The target is a RidA family protein from Chlorobiaceae.

Target sequence: MSKKFDVKEQARDILEENLDMEAVIYLGRISEEMEQIFISNPDPSFADVQRIVNEYFTTDGRPAAFIEDWLRTADEHTRSRGLDETERPRAILSDLGVFRFMWFLKERGLTEEQINIVLTGAVQQATGQQGE

Starting antibody Fv, numbered sequentially along each chain: VH: EVQLQESGPSLVKPSQTLSLTCSVTGDYLLMFAWSWIRKFPGNKLEYMGYIYMLDITYYHPSLKSRISITRDTSKNQYYLQLNSVTTEDTATYYCARSSLDYWGQGTSVTVSS VL: DIVLTQSPATLSVTPGDSVSLSCRASQSVDNELHWYQQKSHESPRLLIKYATTLASGIPSRFSGSGSGTDFTLSINSVETEDFGMYFCQQDGKGPITFGGGTKLEIK

Predicted structure:
């Protein structure tokens, strides 16, 4: 079990088996858009976060109540991590990025388990470490 | 419509592990955080913790040494484990969505020899 | 941890009365204070979010006010279905905490 449990390899296999080239390109666009958001908002305010999150979810057809609940959940998570007021807005935008990847994969038919493996592998790869 | 239902034993002996299951139906299971809350005799509510995206967890500091929240996405369920229980853990246990807008009906747990 | 102190502990009223329930926080929680109703043998139900915003499906006879440390839940013309426990909850600072509750009962 332990020596066969390599999240990065599992994530790659899931993506290769389930996504065509168009889907891979679209994941790249999500990444690029999130990078531009961070470049354009290097020290975001809560107002910046609310604007960006509202724009995304409104375009996705989500009601205002959903958006409020989503923001509350993400912000509560920043408090649980002990982030200060200067760190919290950027952390919420990072969670929006994770959500965008997760939702796209869900719409492509991946199961919640596969999505968790894929996103966990991406975090490990982004932090540069050890496929074990 | 999101619905939550707790299940598990109603009686647990001191020093044992309390294990509860929350079965969830509806949309948004993966999108939000999923919580456990308990109500003691005398109507005191305590927020215990949650599980979030990527199986990231938060636990109330007073419980951190003995609580575990996990999930099984293939069964659409998440779980509470509370180790080394005492009679002070006697309570009604609720599962709830993170915004505390949807709650299960609660399950009564008594810790007694 | 933020302590939420609710008063009174019990409030006995006749249907038709208007009432106010108090919740006081040990430190400012800004507007991050929410109100719940719990009837016998039921789970809690969200009434008011962010101190003043009525939750979906909640009758307009319920209202919330306050900010910082002092918060009030008001019920204009109590109805028979309103009897039960009322809790405040904060998520503005530190771990999430609940008040000790106010029991609203028929006189």
């Amino acid at each position: 079990m332990s020596k066969k449990f390599d999240v990065k390899e599992q994530a790659r296999d899931i993506l290769e088996e389930n996504l065509d080239m168009e889907a891979v390109i679209y994941l790249g666009r999500i990444s690029e858009e999130m990078e531009q958001i961070f470049i354009s908002n290097p020290d975001p305010s809560f107002a910046d976060v609310q604007r960006i999150v509202n724009e995304y979810f409104t375009t996705d057809g989500r009601p205002a109540a959903f958006i409020e609940d989503w923001l509350r959940t993400a912000d509560e998570h920043t408090r649980s991590r002990g982030l200060d007021e200067t760190e919290r807005p950027r952390a919420i935008l990072s969670d929006l990025g994770v959500f965008r990847f997760m939702w796209f994969l869900k719409e492509r038919g991946l199961t919640e388990e596969q999505i968790n493996i894929v996103l966990t592998g991406a975090v490990q790869q982004a932090t540069g470490q050890q496929g074990e | 419509e999101v619905q939550l239902q707790e299940s598990g034993p109603s009686l647990v002996k001191p020093s044992q592990t309390l294990s509860l299951t929350c079965s969830v139906t509806g949309d948004y299971l993966l999108m939000f955080a999923w919580s456990w809350i308990r109500k003691f005799p005398g109507n005191k509510l305590e927020y215990m913790g949650y599980i979030y995206m990527l199986d990231i967890t938060y636990y109330h500091p007073s419980l951190k040494s003995r609580i575990s929240i996990t999930r099984d996405t293939s069964k659409n369920q998440y779980y509470l484990q509370l180790n080394s229980v005492t009679t002070e853990d006697t309570a009604t246990y609720y599962c709830a969505r993170s915004s505390l807008d949807y709650w299960g009906q609660g399950t009564s747990v008594t810790v007694s020899s | 941890d933020i302590v939420l102190t609710q008063s009174p502990a019990t409030l006995s009223v006749t249907p038709g009365d208007s009432v106010s329930l108090s919740c006081r926080a040990s430190q400012s929680v800004d507007n991050e204070l929410h109100w719940y109703q719990q009837k016998s043998h039921e789970s809690p139900r969200l009434l008011i979010k962010y101190a003043t915003t009525l939750a979906s499906g909640i009758p307009s006879r319920f209202s919330g006010s306050g900010s910082g440390t002092d918060f009030t839940l008001s019920i204009n013309s109590v109805e028979t279905e309103d009897f039960g426990m009322y809790f405040c909850q904060q998520d503005g600072k530190g771990p999430i905490t609940f008040g000790g509750g106010t029991k609203l009962e028929i006189k």

Every structure and binding outcome described here was computed, and none was measured.

The first mutant, heavy-chain F32->R / light-chain G92->S, left computed binding about level with the starting design, which remained the reference. Heavy-chain F32 had packed against target F66, D69 and W70, and the backbone of light-chain G92 had hydrogen-bonded to target R79. The mutant docked differently, with R32 against target S31 and salt-bridged to target E35, and S92 grazing target E22. The similar outcome therefore said little about whether either substitution suited the original site.

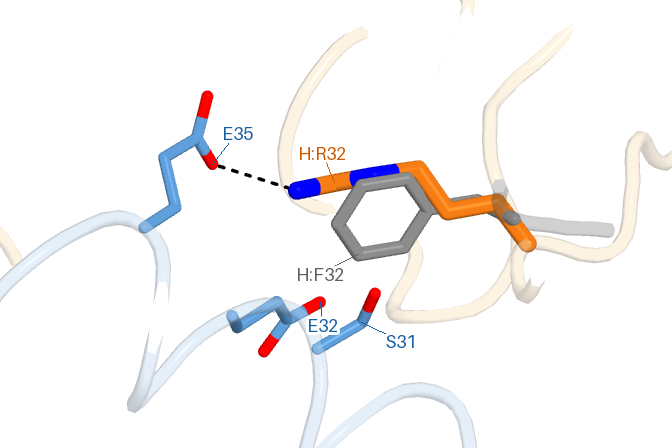
Heavy-chain F32->R near target S31, E32 and E35, with the reference binder superimposed on the mutant's pose; in the close-ups, the old side chain is gray, the new one orange and target residues blue. Dashes in these pictures mark polar contacts in a single prediction; the description keeps to bonds found in a majority of the models.

Heavy-chain L54->I was disfavored by the calculation. The CDR-H2 leucine had rested against target L119, whereas the isoleucine mutant could not be placed reliably. Both side chains are hydrophobic and equal in size, but isoleucine branches closer to the backbone, so shape probably mattered here.

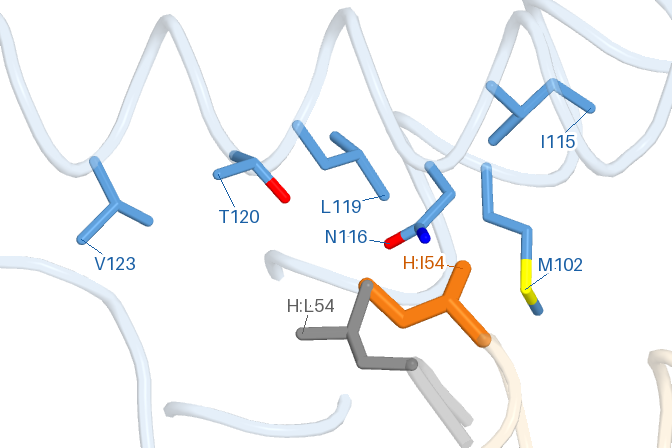
Heavy-chain L54->I with target M102, I115, N116, L119, T120 and V123.

With heavy-chain A33->M / light-chain I96->Y, the modelled interface deteriorated sharply. A33, in CDR-H1, had only brushed target T73, while I96, in CDR-L3, had packed against target E76. No dependable pose emerged for the mutant. Both substitutions added bulk and may have crowded the same target helix, but their effects could not be separated.

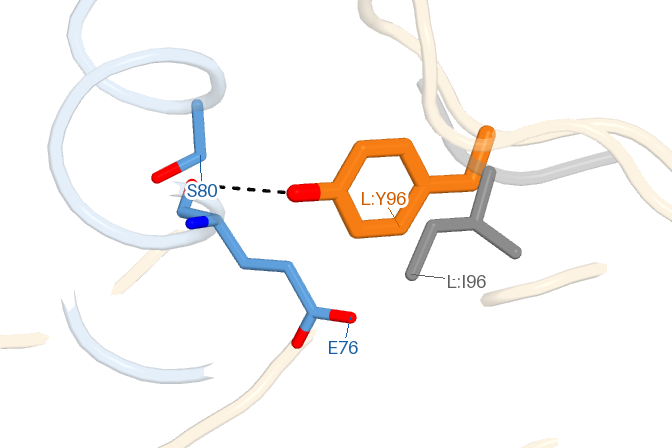
Light-chain I96->Y with target E76 and S80.

Heavy-chain D55->E made little difference in silico, and the reference was kept. The CDR-H2 aspartate had lightly touched target N116. The longer glutamate packed against target E112, bringing like charges together, and heavy-chain T73 lost its contact with that residue. Elsewhere, target R72 gained a salt bridge to heavy-chain D101 but also drew near positively charged binder residues, and backbone hydrogen bonds to target R72 and R79 disappeared. Gains and losses may have roughly cancelled.

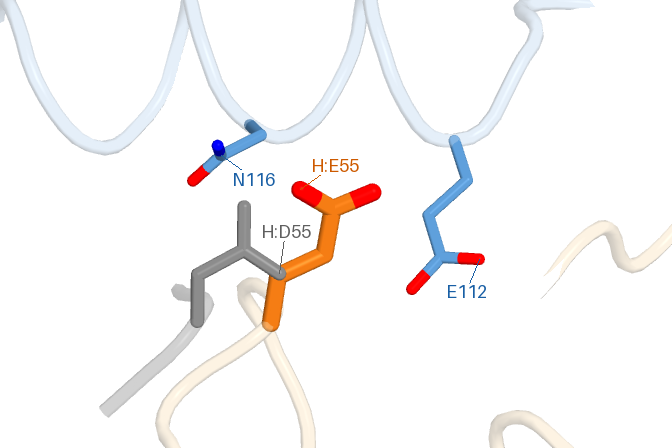
Heavy-chain D55->E with target E112 and N116.

Computed binding went down with heavy-chain S99->K. This CDR-H3 serine had made a backbone hydrogen bond to target R72, and with lysine the docking became uncertain. Lysine has the same backbone groups, so the likelier trouble was a long, positively charged side chain beside the target's arginine.

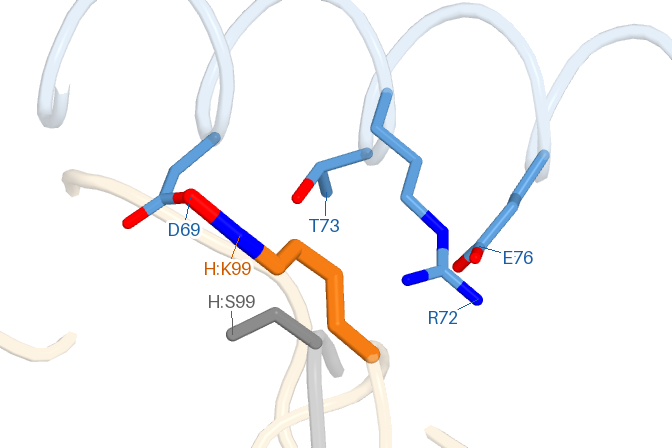
Heavy-chain S99->K with target D69, R72, T73 and E76.

Heavy-chain Y52->L was a poorer predicted binder than the reference. The CDR-H2 tyrosine had packed against target T73, H77 and D95 and hydrogen-bonded to D95. The mutant had no trustworthy pose. Leucine retains hydrophobic character but has neither the flat ring nor the hydroxyl, and either loss could have mattered.

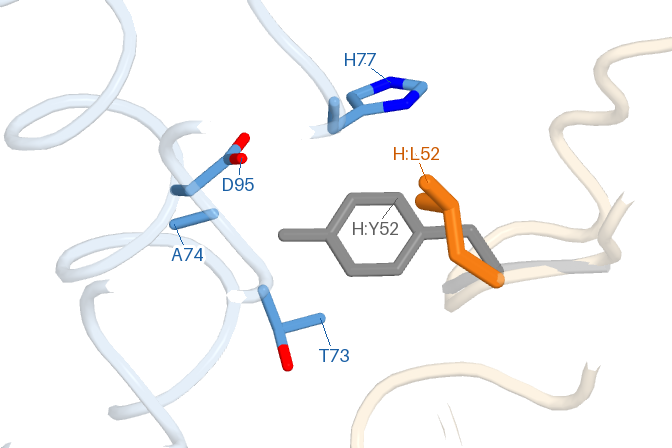
Heavy-chain Y52->L with target T73, A74, H77 and D95, the mutant superimposed on the reference pose.

The calculation strongly disfavored heavy-chain Y50->E. This tyrosine, also in CDR-H2, had both packed against and hydrogen-bonded to target H77 and S80. With glutamate, no binding mode could be assigned with confidence. Glutamate can accept hydrogen bonds, but it offers no aromatic surface, and its charge may have been unwelcome near target E76.

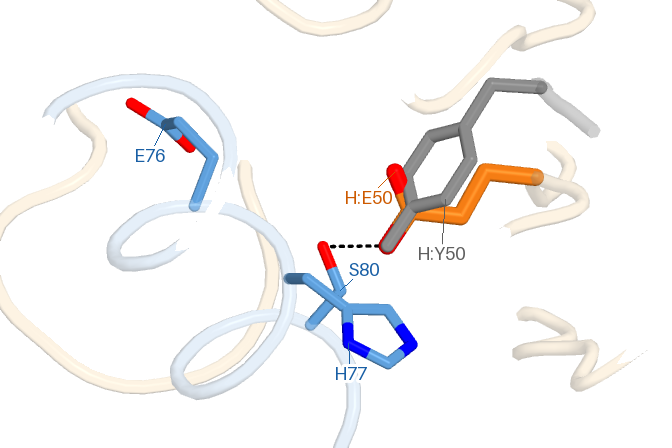
Heavy-chain Y50->E with target E76, H77 and S80.

For heavy-chain L30->H, computed binding was essentially unchanged, so leucine stayed. In CDR-H1, L30 had packed against target M102 and E112. Histidine kept the M102 contact and touched target K106 in place of E112. The position seemed able to accept a more polar side chain that still covered the methionine.

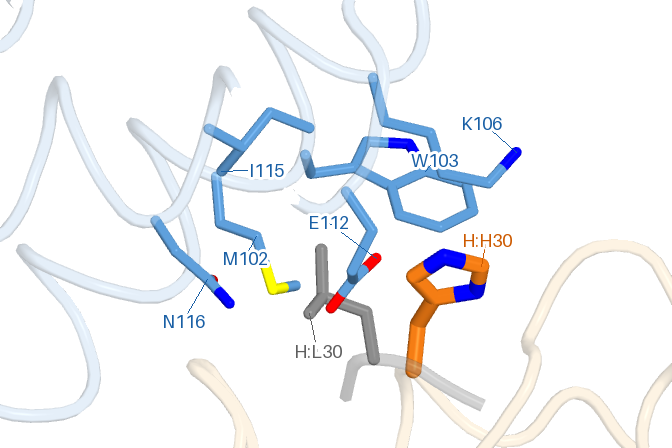
Heavy-chain L30->H with target M102, W103, K106, E112, I115 and N116.

Heavy-chain I56->T / light-chain D91->S outperformed the starting design in silico and became the reference. At heavy-chain position 56, threonine packed against target H77 as isoleucine had. Light-chain D91, in CDR-L3, had formed a salt bridge with target R72 and a backbone hydrogen bond to target R79, but had also sat close to the negative charge of target E76. Serine only skimmed E76 and R79, and light-chain I96 lost its packing on E76. Relief of charge repulsion may have outweighed the lost bonds, although this mutant alone could not assign credit to either substitution.

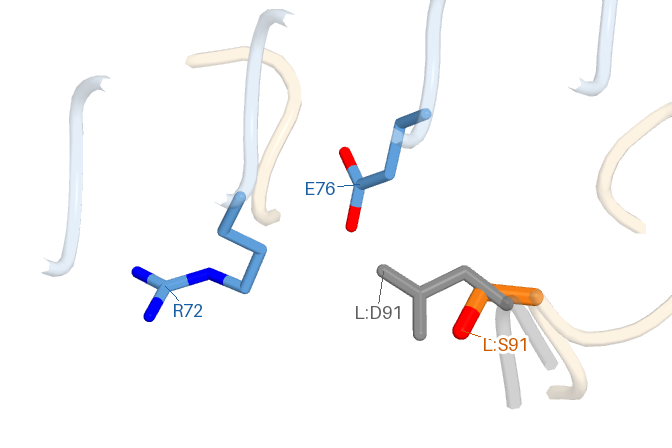
Light-chain D91->S with target R72 and E76.

The modelled interface improved greatly with light-chain G92->N, which was carried forward. Glycine could hydrogen-bond to target R79 only through its backbone, whereas asparagine added a side-chain hydrogen bond. A neutral amide is a good partner for arginine and brings no extra charge to the nearby target acids. That bond plausibly drove the gain, which came even though light-chain E32 now lay close to target E76.

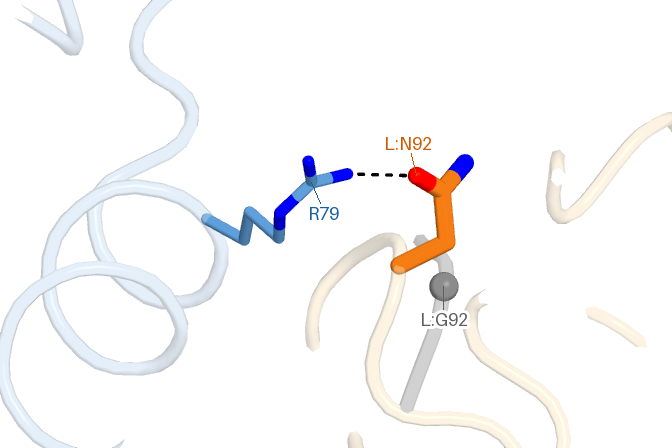
Light-chain G92->N with target R79.

Heavy-chain Y52->H underperformed the new reference by a wide margin in silico. The tyrosine's contacts with target T73, H77 and D95 vanished as the pose shifted, leaving histidine against target V24. In CDR-H1, heavy-chain Y28, L30 and M31 lost their packing on target W103, K106 and F66, respectively. A smaller aromatic ring was apparently not enough, perhaps because it could not fill the space and reach D95 as tyrosine did.

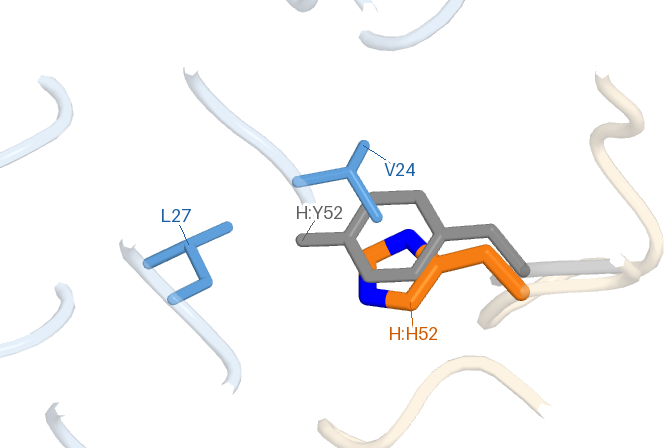
Heavy-chain Y52->H near target V24 and L27, with the reference binder superimposed on the mutant's pose.

Computed binding fell steeply when light-chain S91->D restored the starting residue. In the current reference, serine packed against target E76 and hydrogen-bonded to it. Aspartate kept the packing but replaced the bond with a meeting of negative charges, and light-chain N92 lost its hydrogen bond to target R79. Because heavy-chain T56 was retained, this mutant isolated position 91 and showed that serine was preferred, at least beside N92. Repulsion from E76 was the likely reason.

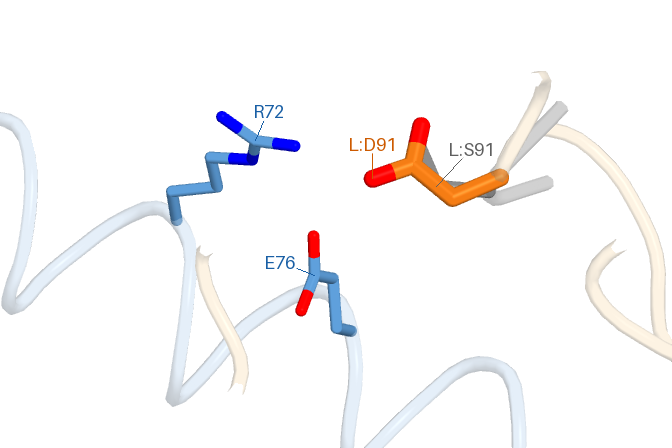
Light-chain S91->D with target R72 and E76.

Heavy-chain Y52->R was a far poorer predicted binder. Arginine might in principle have paired with target D95, but the tyrosine's packing and hydrogen bond gave way to a model with no reliable placement. Together with the leucine and histidine mutants, this suggested that the site needed tyrosine's particular combination of a rigid ring and a hydroxyl at its tip.

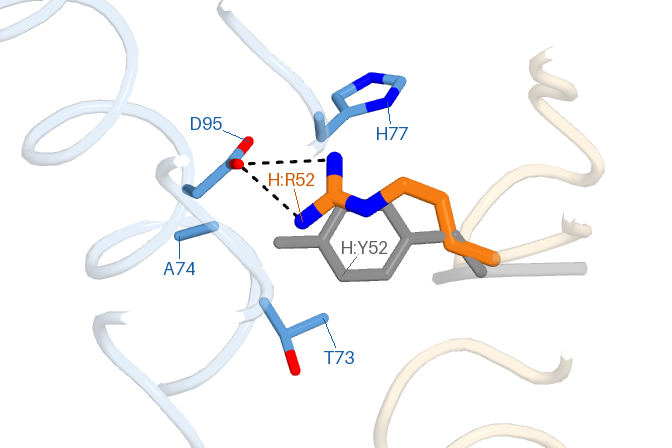
Heavy-chain Y52->R with target T73, A74, H77 and D95.

Heavy-chain D101->R was favored by the calculation and became the reference. In the preceding reference, the CDR-H3 aspartate had formed a salt bridge with target R72 while lying close to the like-charged target D69. Arginine instead formed a salt bridge with D69, which heavy-chain R97 also engaged. Heavy-chain F32 lost a contact with target T73, and light-chain E32 no longer lay close to target E76. As at light-chain position 91, giving up a bridge to R72 seemed worthwhile when it removed an acid from beside another acid.

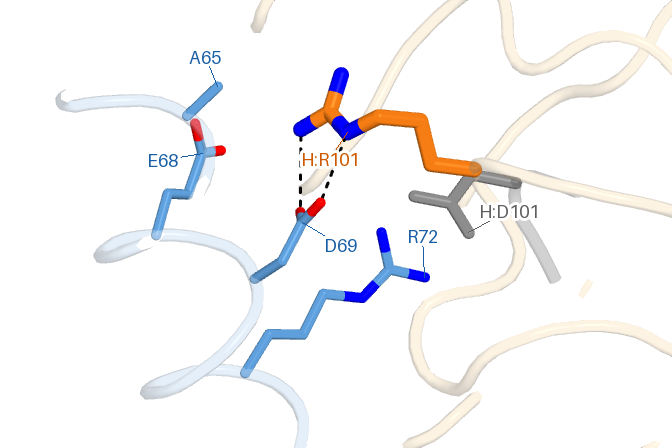
Heavy-chain D101->R with target A65, E68, D69 and R72.

The best design overall carried heavy-chain I56->T / D101->R and light-chain D91->S / G92->N. It was a far better predicted binder than the starting design, and its interface was modelled with confidence.

Final sequence: VH: EVQLQESGPSLVKPSQTLSLTCSVTGDYLLMFAWSWIRKFPGNKLEYMGYIYMLDTTYYHPSLKSRISITRDTSKNQYYLQLNSVTTEDTATYYCARSSLRYWGQGTSVTVSS VL: DIVLTQSPATLSVTPGDSVSLSCRASQSVDNELHWYQQKSHESPRLLIKYATTLASGIPSRFSGSGSGTDFTLSINSVETEDFGMYFCQQSNKGPITFGGGTKLEIK

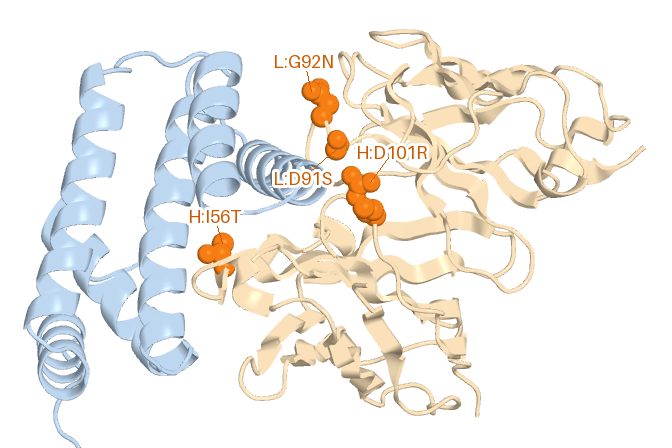
The final complex, with the target in pale blue, the binder in pale orange and side chains that differ from the start as orange spheres.

Against this target, the predictions favored heavy-chain tyrosines at position 50, facing target H77 and S80, and at position 52, facing target T73, H77 and D95. Around them, heavy-chain L30, M31, F32, M53 and L54 covered a largely hydrophobic surface that included target F66, W70, V98, F99, M102, W103 and L119. Position 30 tolerated histidine, while position 54 preferred leucine to isoleucine.

Along the charged stretch of target helix, the predictions favored arginine at heavy-chain 101, joining R97 at target D69, a small neutral serine at light-chain 91 beside target E76, and asparagine at light-chain 92 to hydrogen-bond with target R79. They argued against placing acids next to target D69 or E76, even to gain a salt bridge with target R72. They also disfavored lysine at heavy-chain 99, enlarging heavy-chain 33 and light-chain 96 together, and every replacement tried for the two tyrosines.